# A minibinder interface on a TfoX/Sxy family protein

The target was a TfoX/Sxy family protein from a Xanthomonadales bacterium, possibly a single domain of it. The binding site lay mostly on helices in its C-terminal half, where hydrophobic and charged side chains intermingled.

Target sequence: MTASEKIRNVGPRSAAWLRQVGVRNTEELKAMGSVEVFRRIVKAGFKPSLNLLYAMAGAEDDCHWTALDEDRKAALILAAEQINTEAKVRRKAHALGRDPDEMVAQHREALAQAAAEATGD

The starting design was an 88-residue minibinder that met this site with its first two helices.

Starting sequence: SKEVLVDAMEVQADILERGVKKQFNDPKLAEKVVAIFEKQAAGAVKAFERLAKKDPEAAKLLKRLRRIVRKAKKKHKGLVDAIKKANN

Predicted starting complex, target first:
Amino acid sequence: MTASEKIRNVGPRSAAWLRQVGVRNTEELKAMGSVEVFRRIVKAGFKPSLNLLYAMAGAEDDCHWTALDEDRKAALILAAEQINTEAKVRRKAHALGRDPDEMVAQHREALAQAAAEATGD
Amino acid sequence: SKEVLVDAMEVQADILERGVKKQFNDPKLAEKVVAIFEKQAAGAVKAFERLAKKDPEAAKLLKRLRRIVRKAKKKHKGLVDAIKKANN
């Protein structure tokens, strides 16, 4: 019980989803990161809301999710929509007879490359 | 590959359009989301401008990338304007 402590902003139903992807407490949430946890929950077939992503980000930042600043929220919105598209990329990979995980990874790398170029790298 | 980056930017523009629509009651947040995309797009354009000086294939892709970015900016501005109007 003490090893599986309550995570701030996260209710029991969402906590069960987090446990399914290997996250039982705030330390594990911080180690994996809210966006990656959200991605794994979506990949596992659940339909988590953007509010769950905000809740996890608040817990990660040691604050209530209403304290997340607007830049943080905007990045989370973009990440959530990107994750929603990964399911679409997986369906495309299936149609092409390609490895869906490899195709998703290529898609994510391309976007990370664009972000790095935006910072002058 | 360079073509994959351009394809990813096109997909990202469409994703962002849908994400911004969901923020119809928060124009400040909608603006912030659009700004992140525009920064990413500007970086990609800048990179391709450098490559296009030496690589004809990059020059072709740059033309396509510029078209994607211009079209996306117009759509996103229209959405943000609509969100502001609905919340005034």

All structures and outcomes here were computed, and none was tested by experiment. Each candidate was built on and compared with the reference, the best design up to that point. Edits always refer to the binder.

## Contacts along the two binder helices

The first candidate, I15V with R50I, came out behind in the prediction. Binder Ile15 had packed against target Glu81, Gln82 and Thr85, and binder Arg50 had formed a salt bridge with target Glu117. The edits shortened the first side chain and removed the charge of the second, and either may explain why no reliable binding mode emerged.

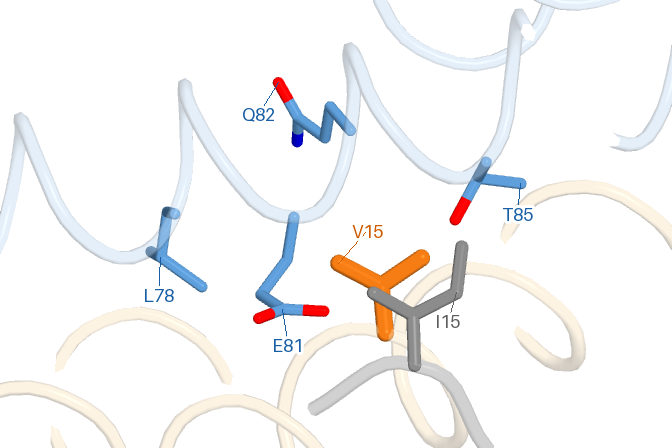
I15V beside target Leu78, Glu81, Gln82 and Thr85, with the old side chain gray, the new one orange and target residues blue. Only one of the repeated predictions is pictured each time, with dashes for its possible hydrogen bonds; the text counts only contacts that most of the models share.

R18H with L29A gave a predicted loss. Binder Arg18 had sat near the like charge of target Lys88, while binder Leu29 lay against target Lys73, Ala74 and Ile77. The complex could not be modelled with confidence, but any relief of repulsion may have been outweighed by alanine's smaller packing surface.

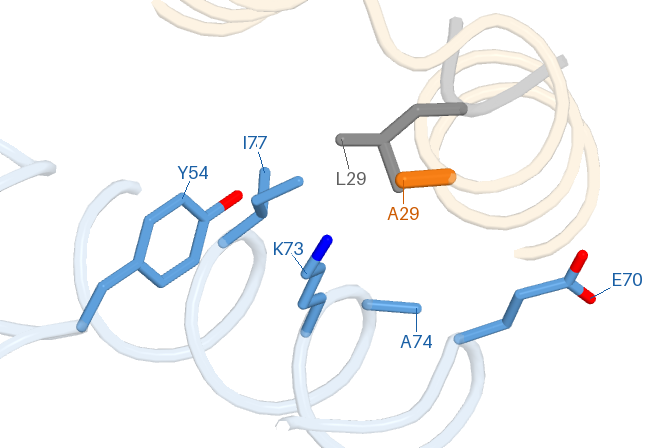
L29A near target Tyr54, Glu70, Lys73, Ala74 and Ile77.

With Q12N and G43I, predicted affinity fell and the binder's placement became uncertain. Binder Gln12 had rested on target Leu111, which the shorter asparagine might not reach. Binder Gly43 had only grazed target Glu117 and Ala118, where a branched side chain may not have fitted.

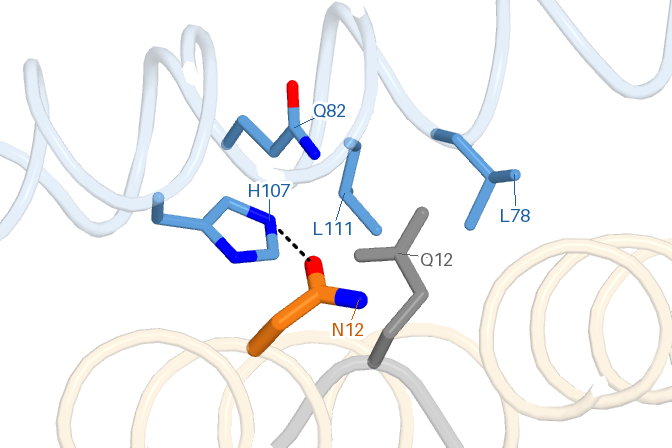
Q12N near target Leu78, Gln82, His107 and Leu111.

L29E with G43D came out far behind in the prediction, without a dependable pose. One carboxylate replaced the leucine that had covered target Ala74 and Ile77, and the other was introduced near target Glu117. Burial of charge and repulsion were both plausible costs.

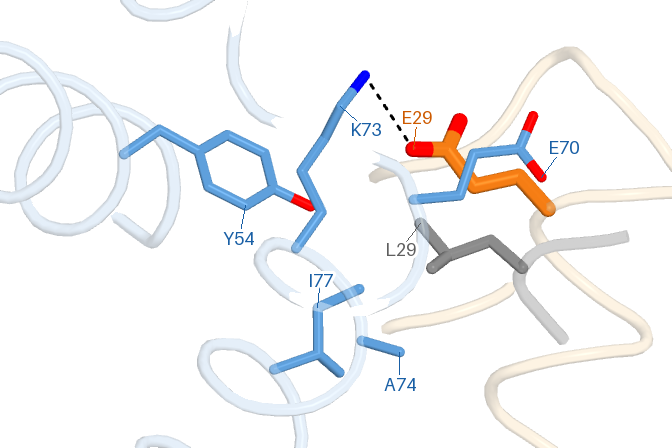
L29E near target Tyr54, Glu70, Lys73, Ala74 and Ile77.

A8W with K32H was less likely to bind, by the model, and yielded no trustworthy complex. Tryptophan may have been too large where binder Ala8 met target Leu111. Histidine, short and mostly neutral, was also a poor substitute for binder Lys32, which had lain against target Glu70 and formed a salt bridge with target Asp71.

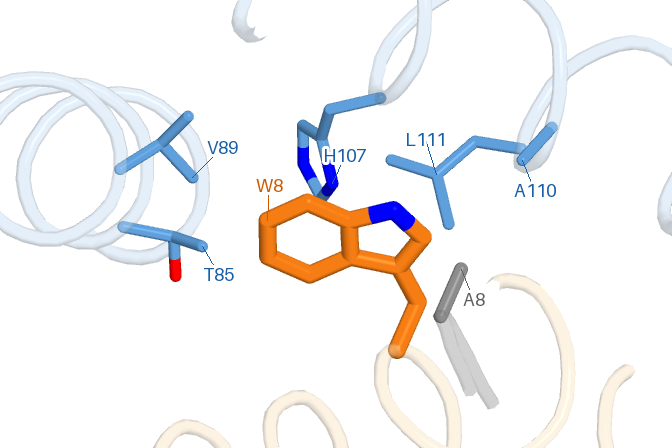
A8W near target Thr85, Val89, His107, Ala110 and Leu111.

L5I with Q12H was expected to reduce affinity. The original side chains had touched target Ala110 and Leu111, respectively. Both replacements changed shape at this patch, but with the pose unresolved, the cause remained unclear.

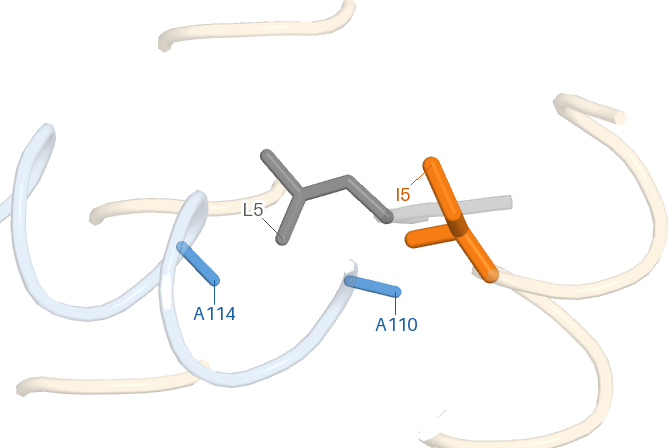
L5I beside target Ala110 and Ala114.

Predicted affinity also fell with A8G and K22R. Glycine removed the methyl group that met target Leu111 and may have loosened the helix. Arginine kept the charge that binder Lys22 had paired with target Glu81, though no credible model showed whether the pairing survived.

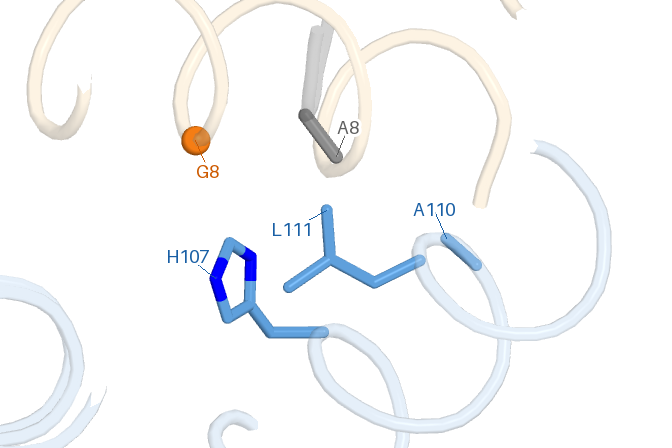
A8G near target His107, Ala110 and Leu111.

## The edges and center of the site

Q40V with G43S produced a predicted loss and no convincing pose. Binder Gln40 had only skimmed target Leu78, Ala114, Ala115 and Ala118, and binder Gly43 was similarly marginal. These contacts did not explain the result, although both new residues are modest helix formers.

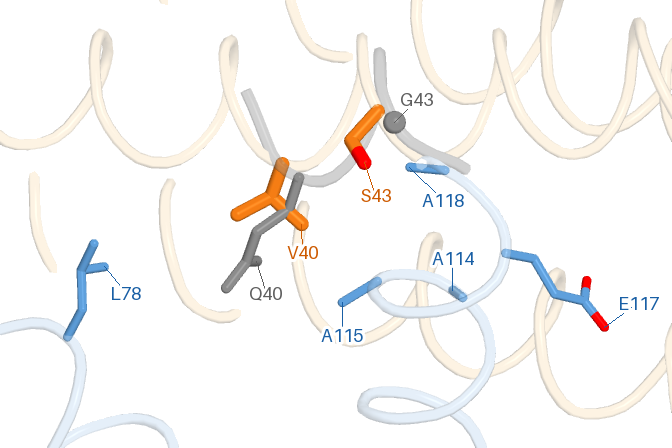
Q40V and G43S near target Leu78, Ala114, Ala115, Glu117 and Ala118.

V11S with V33I left predicted affinity essentially unchanged. Binder Ser11 traded valine's packing on target His107 for a hydrogen bond to it. Binder Ile33 kept valine's contacts with target Ala74 and Ile77 and reached target Leu78, while binder Arg18 came to rest on target Glu81. These changes brought no net advantage, and the edits were not kept.

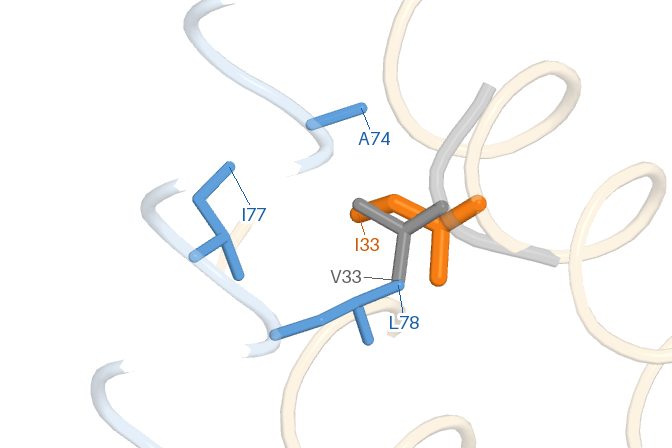
V33I against target Ala74, Ile77 and Leu78.

The candidate carrying I15K and K39F came out behind in the prediction and could not be placed reliably. Lysine could in principle have paired with target Glu81, but it lacked the compact, branched shape of binder Ile15. Phenylalanine added an aromatic ring where binder Lys39 had scarcely met target Ala118.

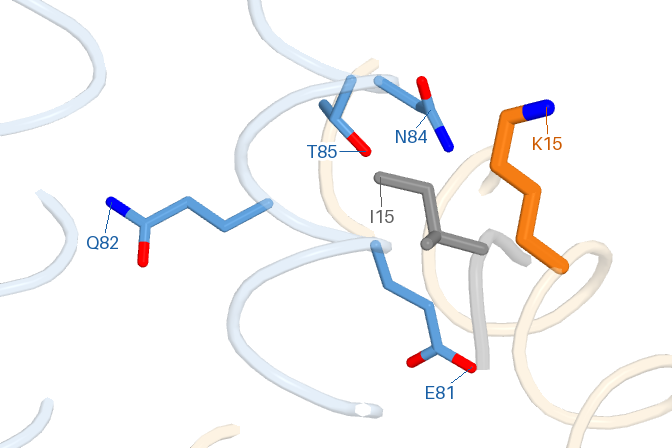
I15K near target Glu81, Gln82, Asn84 and Thr85.

A8G with R18G was less likely to bind, by the model, and its pose was ill defined. The edits removed both the methyl group facing target Leu111 and the charge near target Lys88. Adding two glycines may also have destabilized the binder's first helix.

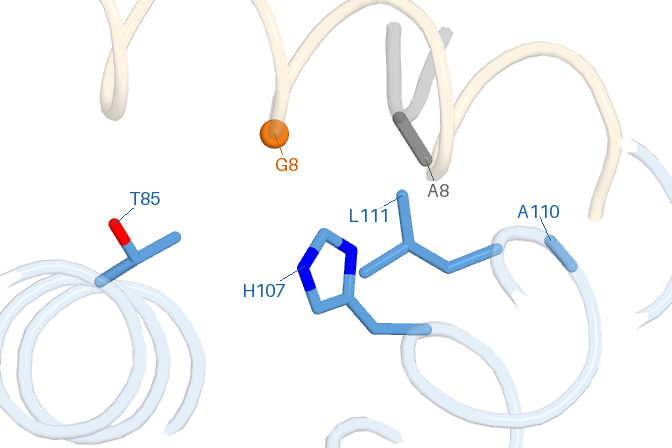
A8G near target Thr85, His107, Ala110 and Leu111.

For L5P with K32L, the outcome was a predicted loss, with no well-defined complex. Proline could have distorted the helix where binder Leu5 met target Ala110. Leucine at binder position 32 could not form lysine's salt bridge with target Asp71.

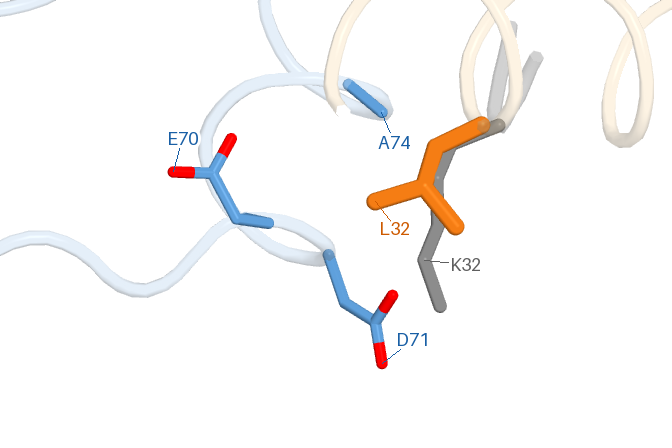
K32L beside target Glu70, Asp71 and Ala74.

## The surface around target Glu81 and its acidic neighbors

L5D with G19L brought a large predicted gain. Binder Gly19 had hardly touched target Ile77 and Glu81, whereas leucine packed against both and against target Leu50 and Ala80. Binder Asp5 gave up the contact with target Ala110 and found no stable partner.

The binder also shifted. Its Val11 reached target Lys88, and its Gln12 packed on and hydrogen-bonded to target Glu81. Binder Arg18 moved away from target Lys88, binder Lys22 lost its salt bridge, and binder Lys32 left target Glu70. Filling a hydrophobic vacancy was a plausible source of the gain, though neither edit was tested alone. This candidate became the reference.

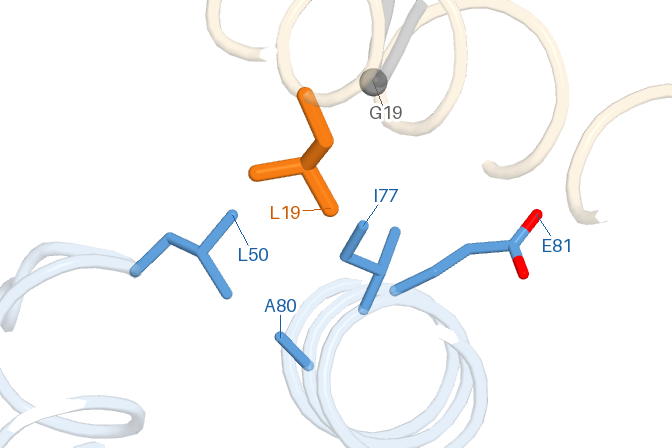
G19L among target Leu50, Ile77, Ala80 and Glu81.

K2W with K32Y fell far behind that reference in the prediction and had no reliable pose. Binder Lys2 had made no lasting contact with the target, but binder Lys32 had bridged to target Asp71 and packed on target Ala74. As with histidine and leucine there, the missing positive charge was a likely contributor.

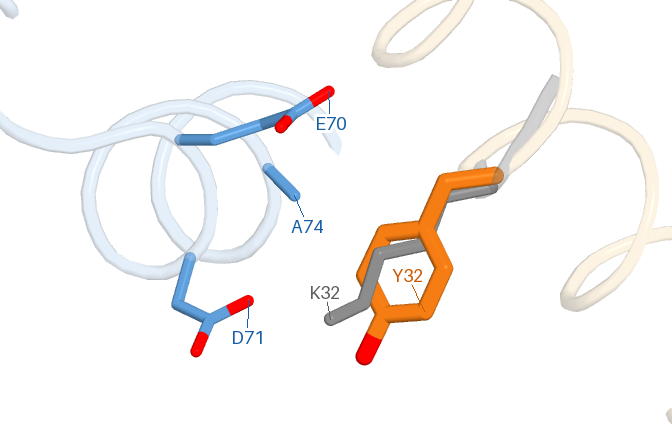
K32Y beside target Glu70, Asp71 and Ala74.

With V11F and Q12R, predicted affinity rose sharply. Binder Arg12 kept glutamine's packing on target Glu81 and Thr85, replaced the hydrogen bond to Glu81 with a salt bridge, and reached target Leu111. Its long chain and charged tip appeared to suit this mixed surface, which the shorter asparagine and histidine could not have spanned as readily. Binder Phe11 lay against target Lys88 but lost valine's contact with target Thr85. Binder Ile15 also reached target Lys88, and binder Ser1 gained a backbone hydrogen bond with target Gln106. Both edits entered the reference, their separate contributions unresolved.

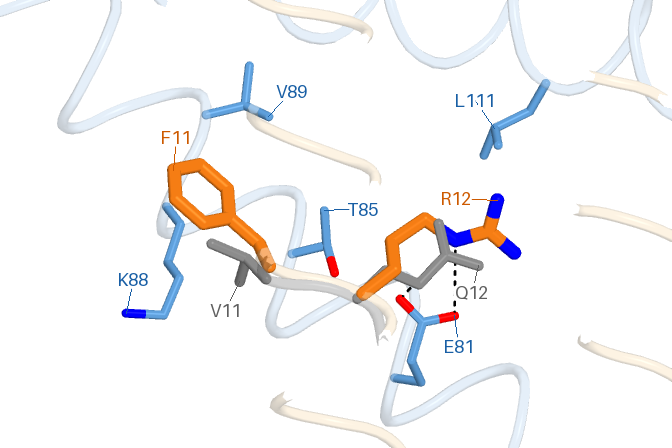
Q12R and V11F near target Glu81, Thr85, Lys88, Val89 and Leu111.

I15L with R50A was expected to reduce affinity. Binder Leu15 retained target Glu81 and Asn84 but lost Thr85 and Lys88, and binder Ala50 lost arginine's packing and salt bridge with target Glu117. Binder Leu19 also slipped off target Leu50 and Ala80. New contacts from binder Val4, Asp5 and Phe11 apparently did not compensate.

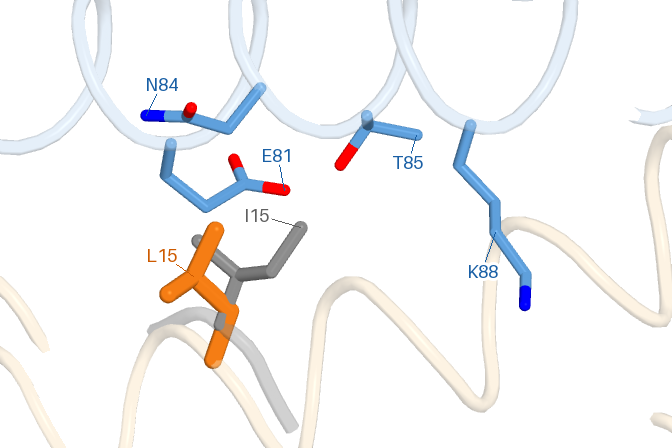
I15L near target Glu81, Asn84, Thr85 and Lys88.

## The target's C-terminal helix

K28Q with G43A made no appreciable difference to the prediction, and neither edit was retained. Binder Gln28, like the lysine, only brushed target Glu70, and binder Ala43 stayed marginal beside target Ala114 and Ala118. Binder Asp5 gained a hydrogen bond to target His107 and binder Ala47 met target Ala114, while binder Lys39, Lys46 and Arg50 lost packing on target Ala118 or Glu117. These changes seemed to cancel.

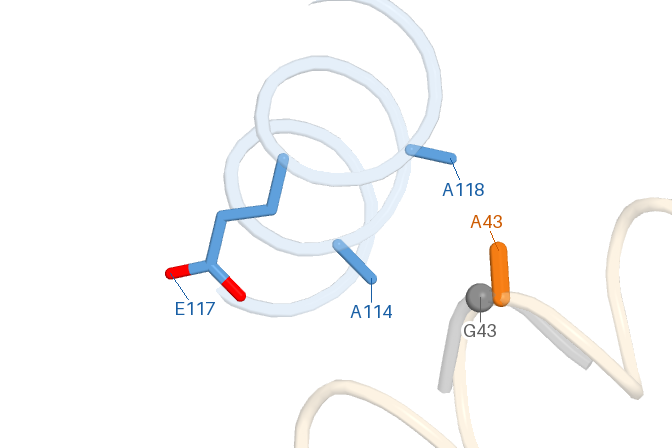
G43A near target Ala114, Glu117 and Ala118.

R12M with K39L caused a large predicted loss. Binder Met12 still touched target Leu111 but lost arginine's packing on target Glu81 and Thr85, along with the salt bridge. Binder Leu39 only skimmed target Ala118, on which the lysine had packed. The binder shifted, moving its Phe11 from target Lys88 to Thr85, Glu86 and Val89, and separating its Ser1 and Val4 from target Gln106 and Met103. This suggested that the arginine helped fix the pose, though K39L may have contributed.

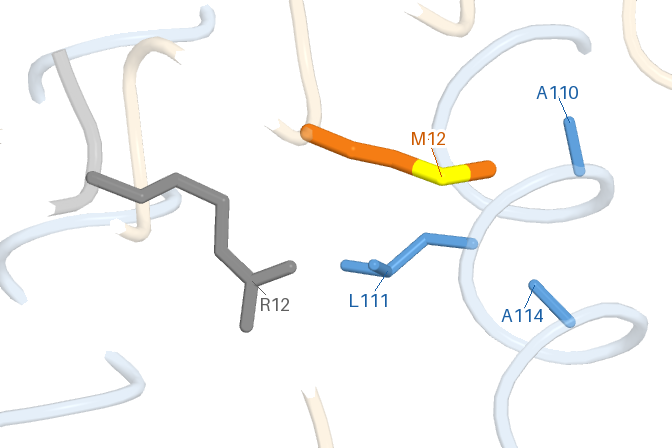
R12M near target Ala110, Leu111 and Ala114, with the old binder laid onto the new pose.

## The interface as a whole

The best design carried L5D, V11F, Q12R and G19L. It came out far ahead of the start in the prediction, and its interface was modelled with confidence.

Final sequence: SKEVDVDAMEFRADILERLVKKQFNDPKLAEKVVAIFEKQAAGAVKAFERLAKKDPEAAKLLKRLRRIVRKAKKKHKGLVDAIKKANN

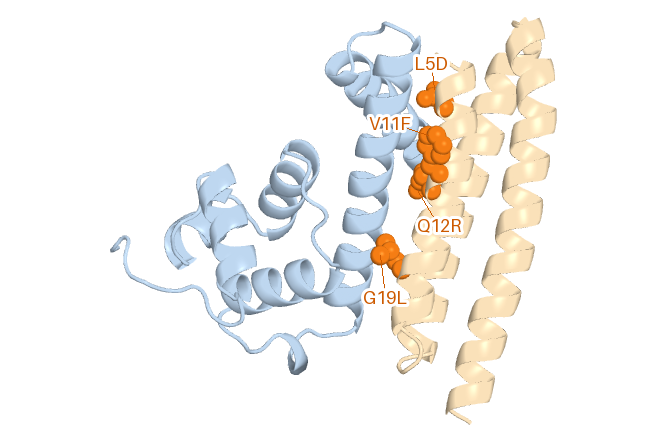
The final complex, with the target pale blue, the binder pale orange and side chains that differ from the start as orange spheres.

Because edits came in pairs, preferences at single positions remained inferences. On the binder's first helix, the predictions favored leucine at position 19 against target Leu50, Ile77 and Ala80, a long, positive side chain at 12 for target Glu81, and isoleucine at 15 over valine, leucine or lysine. Phenylalanine at 11 was accommodated against target Lys88. On the second helix, they favored hydrophobic residues at 29, 33 and 36 over target Ala74, Ile77 and Leu78, flanked by binder Lys32 for target Glu70 and Asp71 and binder Arg50 for target Glu117.

The predictions argued against removing the positive charges at binder positions 12, 32 and 50, shrinking Leu29 or making it acidic, replacing Ala8 with glycine or tryptophan, and putting anything larger than alanine at position 43. Overall, they favored close hydrophobic packing at the center of the site, with long basic side chains reaching the target's carboxylates.